Student: The target is a pentapeptide repeat-containing protein from Demequina: MVARATASHGPQGPKLREVELGHLTEADAYDIDEDTTLEGLRWADASFGDRALRGVAFVGCEFVNVALGDADLTAARFGESRLTRLNVPVLQTPDASWVGAEITASRIGAWEAYGANLRATRLTECKVTYANLRGATLTDVLLTGCTFDELDLMDVKGARVSFVDCTIGVLTAHRTQISDLDLRGASIGAVSGMDGLKGATMSDTQVALLAPQFADHLGIVVQ

The starting nanobody, numbered sequentially along its chain, is: QVQLVESGGGLVQAGGSLRLSCAASGNISNILVVGWYRQTPGSQRELVATIWDFRSPDAGNTNYVDSVKGRFTISGDNAKNTVYLQMSSLKPEDTAVYYCNLYRRPPGGPKVYSYWGQGTQVTVSS

Structure prediction before any mutation:
């Protein structure tokens, strides 16, 4: 009997659309408070300071080279928004919502995104030392040209997450449950939590490169 | 615990140079980023420069606030566990207390810790 590949069993890709920003009003950081909804604004070369901005919502906004690293953005919403050239030691966004958002050309030390909700969201040309997405929900997420020293997906749930031209030093996937997880575009150095790879898509080359780790997980002695 | 000790501050005339050092000791595994901040009285600390995980093969990735680009250089020395800020073409507006800051994530958990030095005064005279 000859095994047949069928196209209907390939992973579905993320369902995304381009972030479309209309006319934006230039704004300064003094316009922002906790639980405030801000719409159609642009900040460039600005600092948000060490402000408590919990629950703030940004709708259709653009951030260009904005210093966010000192602000508390717990439970913030980034809807239909583009963030470019963030250079932040820690991005403090636990429990935040990212819906139709894009982060581009950014460098983040630690991305605190535990409990976050990412939907129809993309990261492009970003470098992140540690991404903490523990307990987050990821639906329709695309990562392109990104580098993660560590990507922590422990207890993450979701669907249709794809990587294109990415590098992941350590992928933590304990209890990760993502349907249509397409890892073929990621160079992965190590995996912690092999259970989270169940159902994920990898290339033949990826499987071969990780074979010693798969063997170790199964208790197979390799000489 | 991590300890950070800054040194190298002082009084210098405009146009001059100084080199600040931040020596890290203690449990310094898993460093995420080291930064230099500065603060004047009555103002918030502001980030000046960062060097991302200077102990890894990716060491040397750096970022600067626009006001110091081309004048300040951050670098690291893994052998000495020390981060430097080379400051040149100094201006009176660079006068501040300069602080070293280090973020790390200890093995075994997701918690990120922040550590600060006590600061070193830089004064640039007209």
């Amino acid at each position: 009997m000859v095994a047949r590949a069928t196209a209907s069993h390939g992973p579905q890709g993320p369902k995304l659309r381009e972030v479309e920003l209309g006319h934006l009003t230039e704004a300064d950081a003094y316009d922002i408070d906790e639980d405030t909804t801000l719409e159609g604004l642009r900040w460039a070369d600005a600092s948000f300071g060490d402000r408590a901005l919990r629950g703030v919502a940004f709708v259709g906004c653009e951030f260009v080279n904005v210093a966010l690293g000192d602000a508390d953005l717990t439970a913030a919403r980034f809807g239909e928004s583009r963030l470019t050239r963030l250079n932040v030691p820690v991005l403090q966004t636990p429990d935040a919502s990212w819906v139709g958002a894009e982060i581009t050309a950014s460098r983040i030390g630690a991305w605190e995104a535990y409990g976050a909700n990412l939907r129809a969201t993309r990261l492009t040309e970003c470098k992140v030392t540690y991404a903490n997405l523990r307990g987050a929900t990821l639906t329709d997420v695309l990562l392109t040209g990104c580098t993660f020293d560590e990507l922590d997906l422990m207890d993450v749930k979701g669907a249709r997450v794809s990587f294109v031209d990415c590098t992941i030093g350590v992928l933590t996937a304990h209890r990760t449950q993502i349907s249509d997880l397409d890892l073929r575009g990621a160079s992965i150095g190590a995996v912690s939590g092999m259970d989270g790879l169940k159902g994920a898509t990898m290339s033949d080359t990826q499987v071969a490169l990780l074979a010693p780790q798969f063997a170790d997980h199964l208790g197979i002695v390799v000489q | 615990q991590v300890q950070l000790v800054e040194s190298g501050g002082g009084l210098v005339q405009a146009g001059g140079s100084l080199r600040l050092s931040c020596a890290a000791s203690g449990n310094i595994s898993n460093i995420l980023v080291v930064g230099w901040y500065r603060q004047t009285p009555g103002s918030q600390r502001e980030l000046v420069a960062t060097i991302w995980d200077f102990r890894s093969p990716d060491a040397g990735n750096t970022n600067y606030v626009d006001s110091v680009k081309g004048r300040f250089t951050i670098s690291g020395d893994n052998a000495k566990n020390t981060v430097y800020l080379q400051m040149s073409s100094l201006k009176p507006e660079d006068t501040a207390v300069y602080y070293c800051n280090l973020y790390r994530r200890p093995p075994g958990g997701p918690k990120v810790y922040s550590y600060w030095g006590q600061g070193t005064q830089v004064t640039v005279s007209s």

Tutor: All structures and effects here come from a prediction model, and real binding may differ.

Student: What does the first step, D58→K with P110→Q in the nanobody, do?

Tutor: It is predicted to impair binding. Position 58 in CDR2 has no stable partner with either charge, and Q110 in CDR3 rests against target R134 as proline does. Binder V112 gains contact with target V90, while binder L47 leaves target P89. These shifts don't clearly explain the decline. The starting design remains the template that further swaps build on.

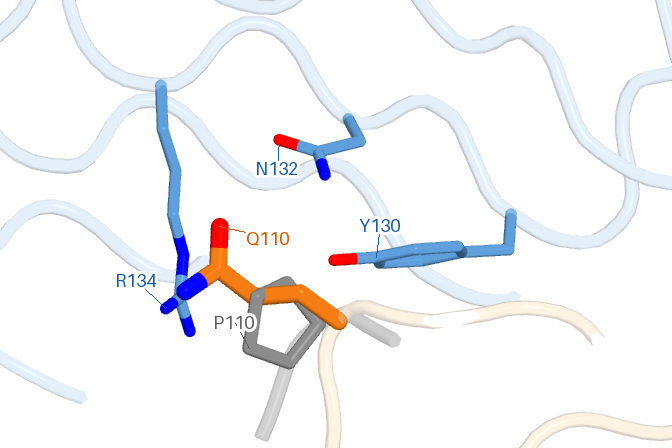
P110→Q near target Y130, N132 and R134, with the old side chain gray, the new orange and target residues blue. Only one of the repeated predictions is pictured each time, with dashes for its possible hydrogen bonds; the description keeps to bonds found in a majority of the models.

Student: What about Y103→M with P110→L, both in CDR3?

Tutor: The calculation strongly disfavors them. In the template, Y103 lies against target P89 and V90, and P110 against target R134. The variant cannot be placed reliably, so its contacts are unknown.

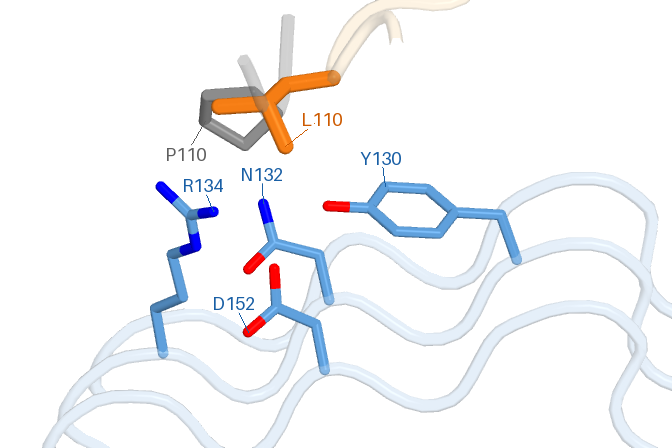
P110→L beside target Y130, N132, R134 and D152.

Student: And Y103→F with that same P110→L?

Tutor: The predicted effect is negative. Both positions keep their partners and binder V112 gains target V90, but binder L47 and W52 lose target P89 and N87, respectively. Only position 103 differs from the previous step, so the milder loss suggests that a flat ring suits this nonpolar patch better than flexible methionine.

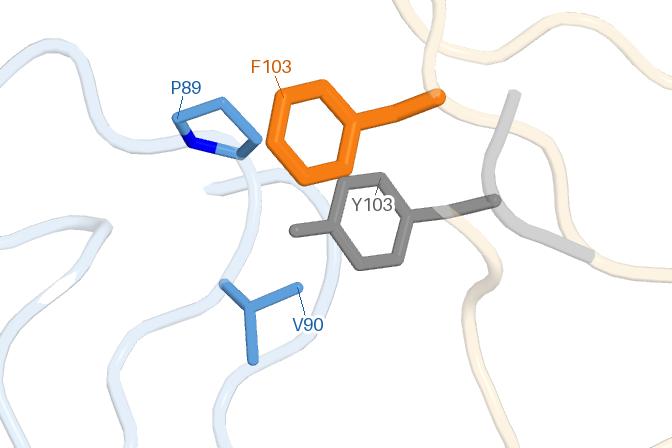
Y103→F beside target P89 and V90.

Student: How do R105→G and V112→I fare in CDR3?

Tutor: They are predicted to impair binding greatly. The template's R105 lies against target Y130 and forms a salt bridge with target E150, while V112 only grazes the surface. No dependable pose emerges, plausibly because glycine supplies neither charge nor packing, though isoleucine may contribute.

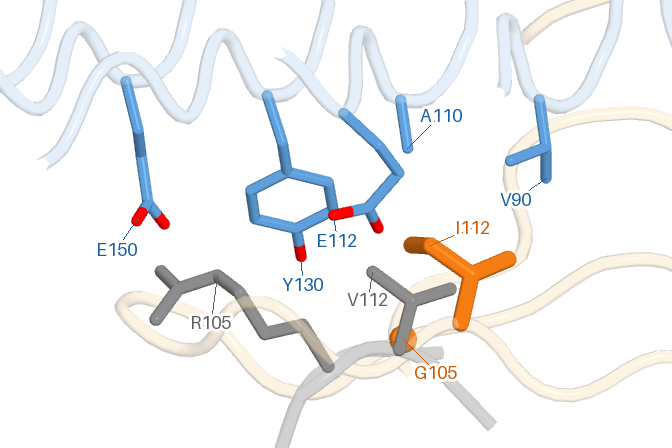
V112→I and R105→G with target V90, A110, E112, Y130 and E150.

Student: Suppose the swaps are D58→E and R105→W.

Tutor: The predicted effect is strongly negative, and the binder's placement is uncertain. Binder D58 has no stable contact to lose, so suspicion falls on tryptophan, which cannot form the salt bridge to target E150.

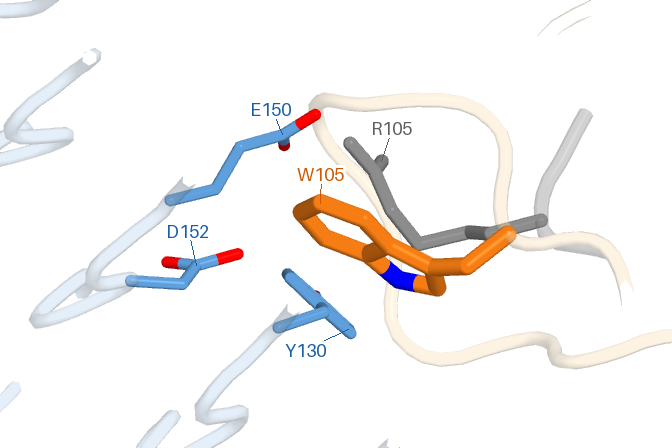
R105→W, laid onto the template's pose, near target Y130, E150 and D152.

Student: What comes of D53→T with R105→Y?

Tutor: This step is heavily disfavored, with no reliable pose. Threonine removes a CDR2 negative charge near target D149, but any relief may be outweighed by losing the positive charge facing target E150.

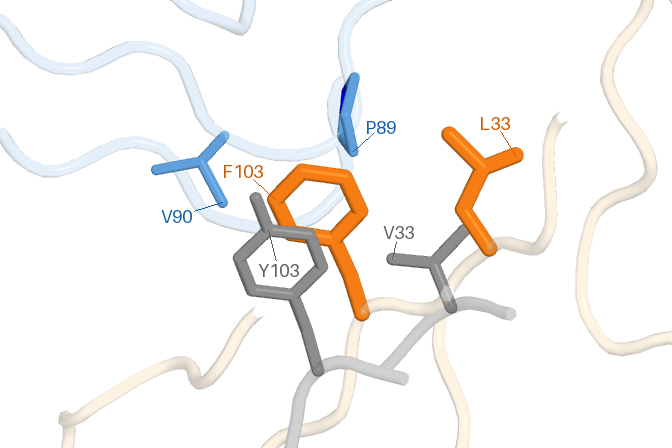
Y103→F and V33→L, the swaps discussed next, beside target P89 and V90.

Student: How about V33→L with Y103→F?

Tutor: Predicted binding suffers greatly, and no trustworthy pose remains. In the template, V33 of CDR1 and Y103 both touch target P89. Since F103 allows a pose in an earlier step, the larger leucine may be crowding this shared patch.

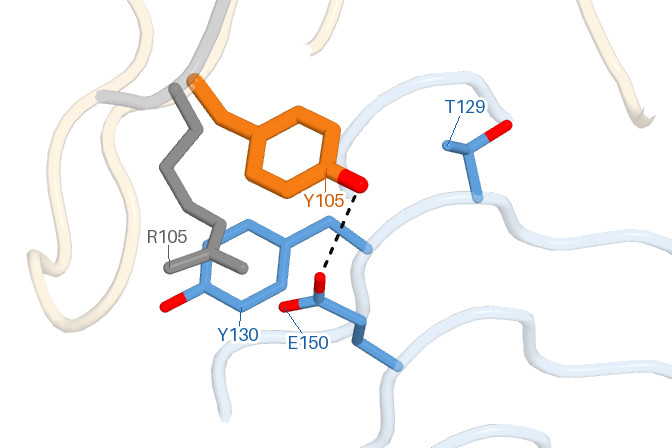
R105→Y near target T129, Y130 and E150.

Student: And Y103→F together with R105→Y?

Tutor: The calculation strongly disfavors the pair and cannot settle on a pose. Phenylalanine keeps a ring for target P89 and V90, but neutral tyrosine cannot replace arginine's salt bridge to target E150, which seems the likelier problem.

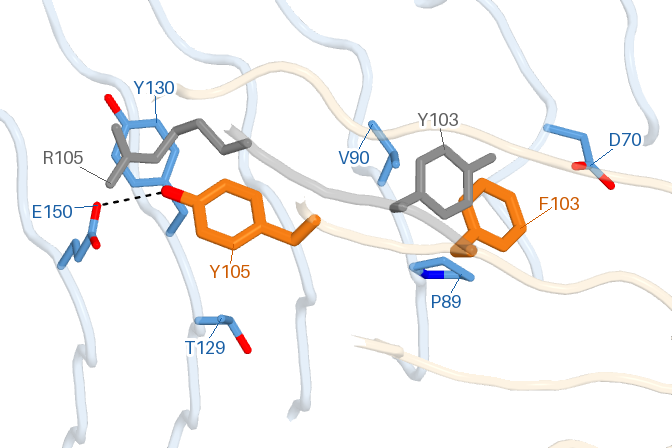
Y103→F and R105→Y with target D70, P89, V90, T129, Y130 and E150.

Student: What do R105→K and K111→R do?

Tutor: They are predicted to improve binding, and this becomes the template. K105 keeps the salt bridge to target E150 and the contact with Y130, and also reaches target T129. Binder L32 gains target G109, while position 111 has no stable partner before or after. Lysine may fit better while preserving the charge, although neither swap is tested alone.

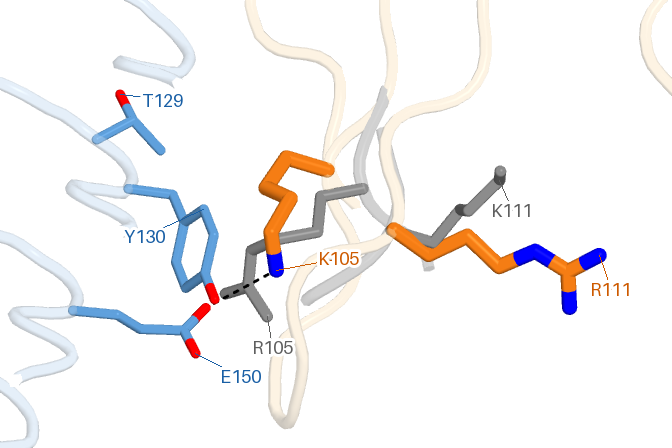
R105→K and K111→R, with the old binder laid onto the new pose, near target T129, Y130 and E150.

Student: Next, W52→Q in CDR2 with G109→Y in CDR3?

Tutor: The predicted effect is sharply negative. W52 covers target V88, P89, R107, I108 and G109, a surface that glutamine merely skims. Binder Y109 loses glycine's light contacts. New backbone hydrogen bonds to target R107 and Y130 apparently cannot compensate for the lost packing.

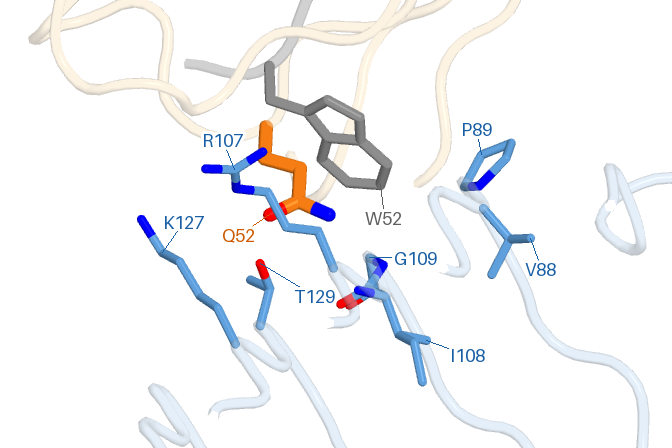
W52→Q among target V88, P89, R107, I108, G109, K127 and T129.

Student: What about W52→E with G108→K?

Tutor: These are predicted to impair binding severely, leaving no credible pose. Glutamate puts a charge where the aromatic ring packs, and lysine may disturb the CDR3 turn where G108's backbone hydrogen-bonds to target E150.

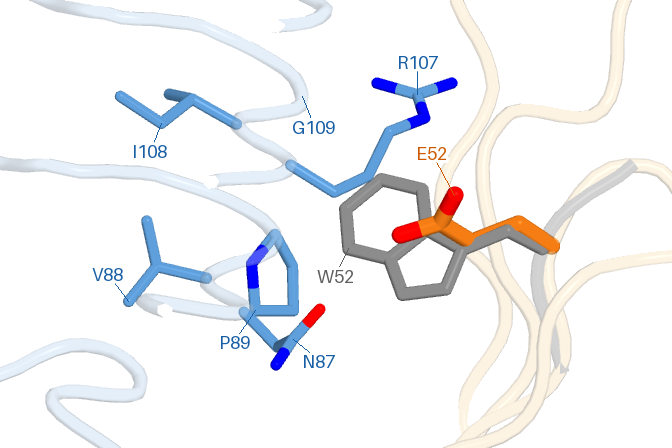
W52→E, laid onto the template's pose, with target N87, V88, P89, R107, I108 and G109.

Student: And P107→Y with G109→M in CDR3?

Tutor: The calculation disfavors them. Y107 lies against target E150 and V170, where proline only brushes E150. M109 still grazes target Y130 but no longer R134 or E150. The contacts don't explain the loss well; perhaps proline and glycine help shape the loop.

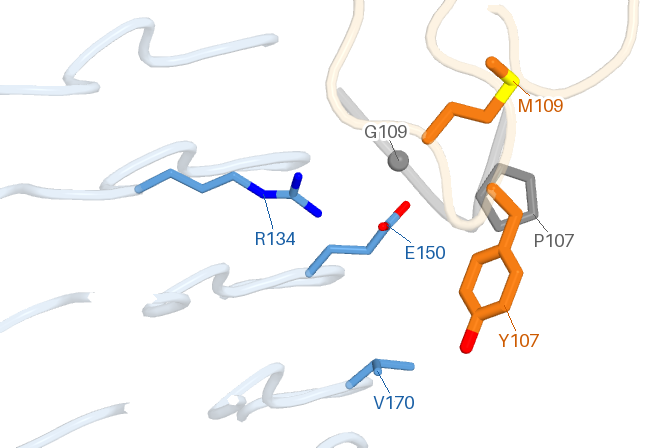
P107→Y and G109→M near target R134, E150 and V170.

Student: How does N30→R with W52→F turn out?

Tutor: It is predicted to improve binding greatly, and both swaps enter the template. Position 30 in CDR1, previously without a stable partner, forms a salt bridge to target E150. F52 retains most of tryptophan's contacts, trading target P89 for N87. Binder V33 takes over target G109 from L32, which gains target Y130, and framework Y37 hydrogen-bonds to target D70. The added charge, a better-seated smaller ring, or both could be responsible.

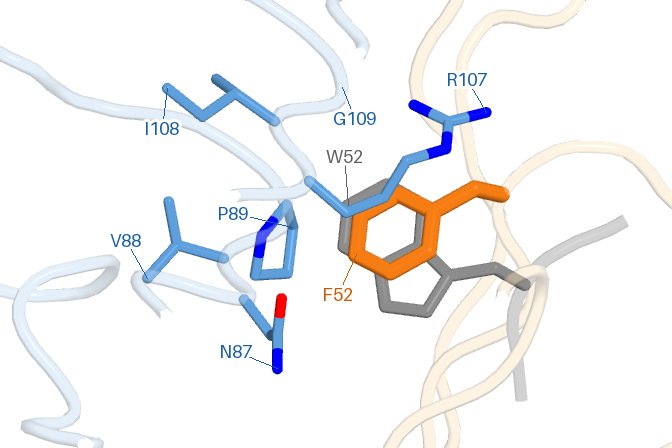
W52→F with target N87, V88, P89, R107, I108 and G109.

Student: What follows from F52→Y and K105→N?

Tutor: A large negative effect is predicted. Y52 hydrogen-bonds to the backbone of target V88 but loses packing against N87 and V88. N105 still touches target Y130, without the salt bridge to E150. A new bridge from binder D58 to target K127 seems insufficient to offset these losses.

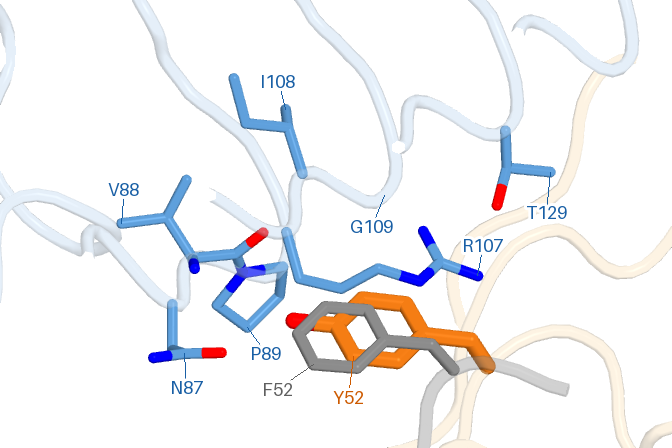
F52→Y among target N87, V88, P89, R107, I108, G109 and T129.

Student: And L32→A with F52→L?

Tutor: This pair is strongly disfavored, and its placement is unresolved. The template's L32 rests on target T129 and Y130. Shortening it while removing the ring at binder position 52 probably leaves too little packing surface.

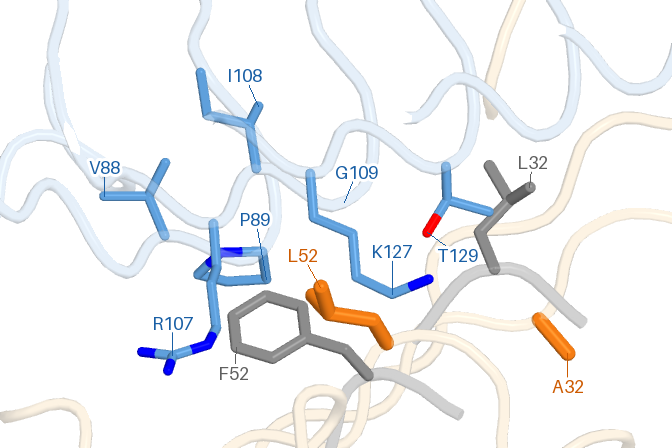
F52→L and L32→A near target V88, P89, R107, I108, G109, K127 and T129.

Student: What happens with D53→S and P110→G?

Tutor: The predicted effect is positive, giving a new template. D53 only brushes target R107, whereas S53 hydrogen-bonds to target D149, an acid that aspartate would tend to repel. G110 exchanges proline's packing against target R134 for backbone hydrogen bonds to target Y130 and N132. The backbones of binder F52 and G108 also bond to target T129 and R134, respectively. Glycine may let the loop settle closer, though the swaps' contributions cannot be separated.

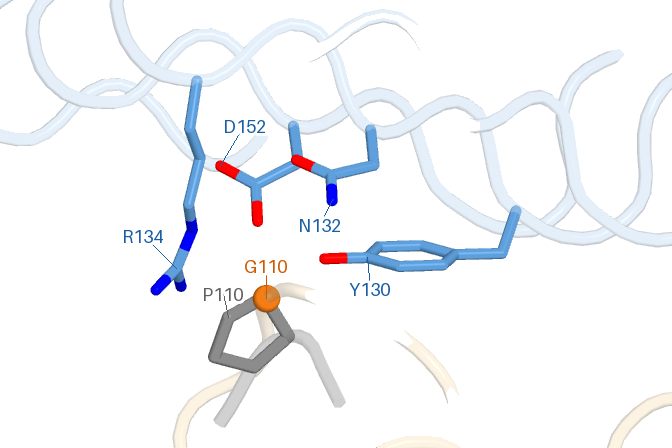
P110→G beside target Y130, N132, R134 and D152.

Student: How about G108→E with G109→S in that loop?

Tutor: They are predicted to impair binding, so the template stands. E108 keeps the backbone hydrogen bond to target R134, but S109 loses its own. Binder G110 loses its bond to target Y130, and binder R111 its contact with target Y114. Added side chains may restrict a turn that relies on glycine.

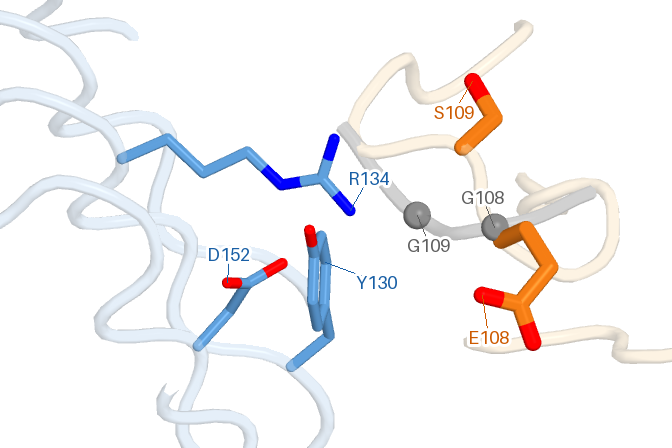
G109→S and G108→E near target Y130, R134 and D152.

Student: Which design comes out best overall?

Tutor: The one carrying N30→R, W52→F, D53→S, R105→K, P110→G and K111→R, which is strongly favored over the start and has a confidently predicted interface: QVQLVESGGGLVQAGGSLRLSCAASGNISRILVVGWYRQTPGSQRELVATIFSFRSPDAGNTNYVDSVKGRFTISGDNAKNTVYLQMSSLKPEDTAVYYCNLYRKPPGGGRVYSYWGQGTQVTVSS

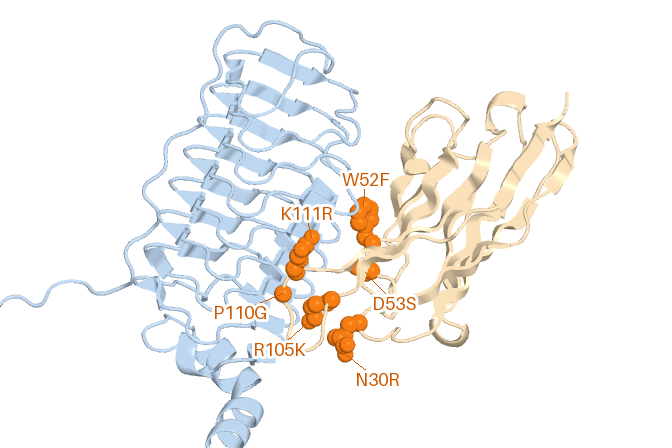
The final complex, with the target pale blue, the binder pale orange and side chains that differ from the start as orange spheres.

Student: So what does this target want from a binder?

Tutor: The predictions favor phenylalanine at binder position 52, against target N87, V88 and R107 to G109, and a positive side chain at 105, facing target E150. Binder L32, V33 and an aromatic 103 supply the surrounding packing. A small neutral hydrogen-bonding residue at 53 appears to suit target D149, and glycines at 108 to 110 offer their backbone to target Y130, N132 and R134. Binder R30 is less certain, since its salt bridge is not evident in the final complex.

Because the swaps come in pairs, these preferences are inferences. The calculation disfavors designs that remove the ring at 52 or 103, neutralize 105, shrink 32, enlarge 33 or add bulk at 107 to 109.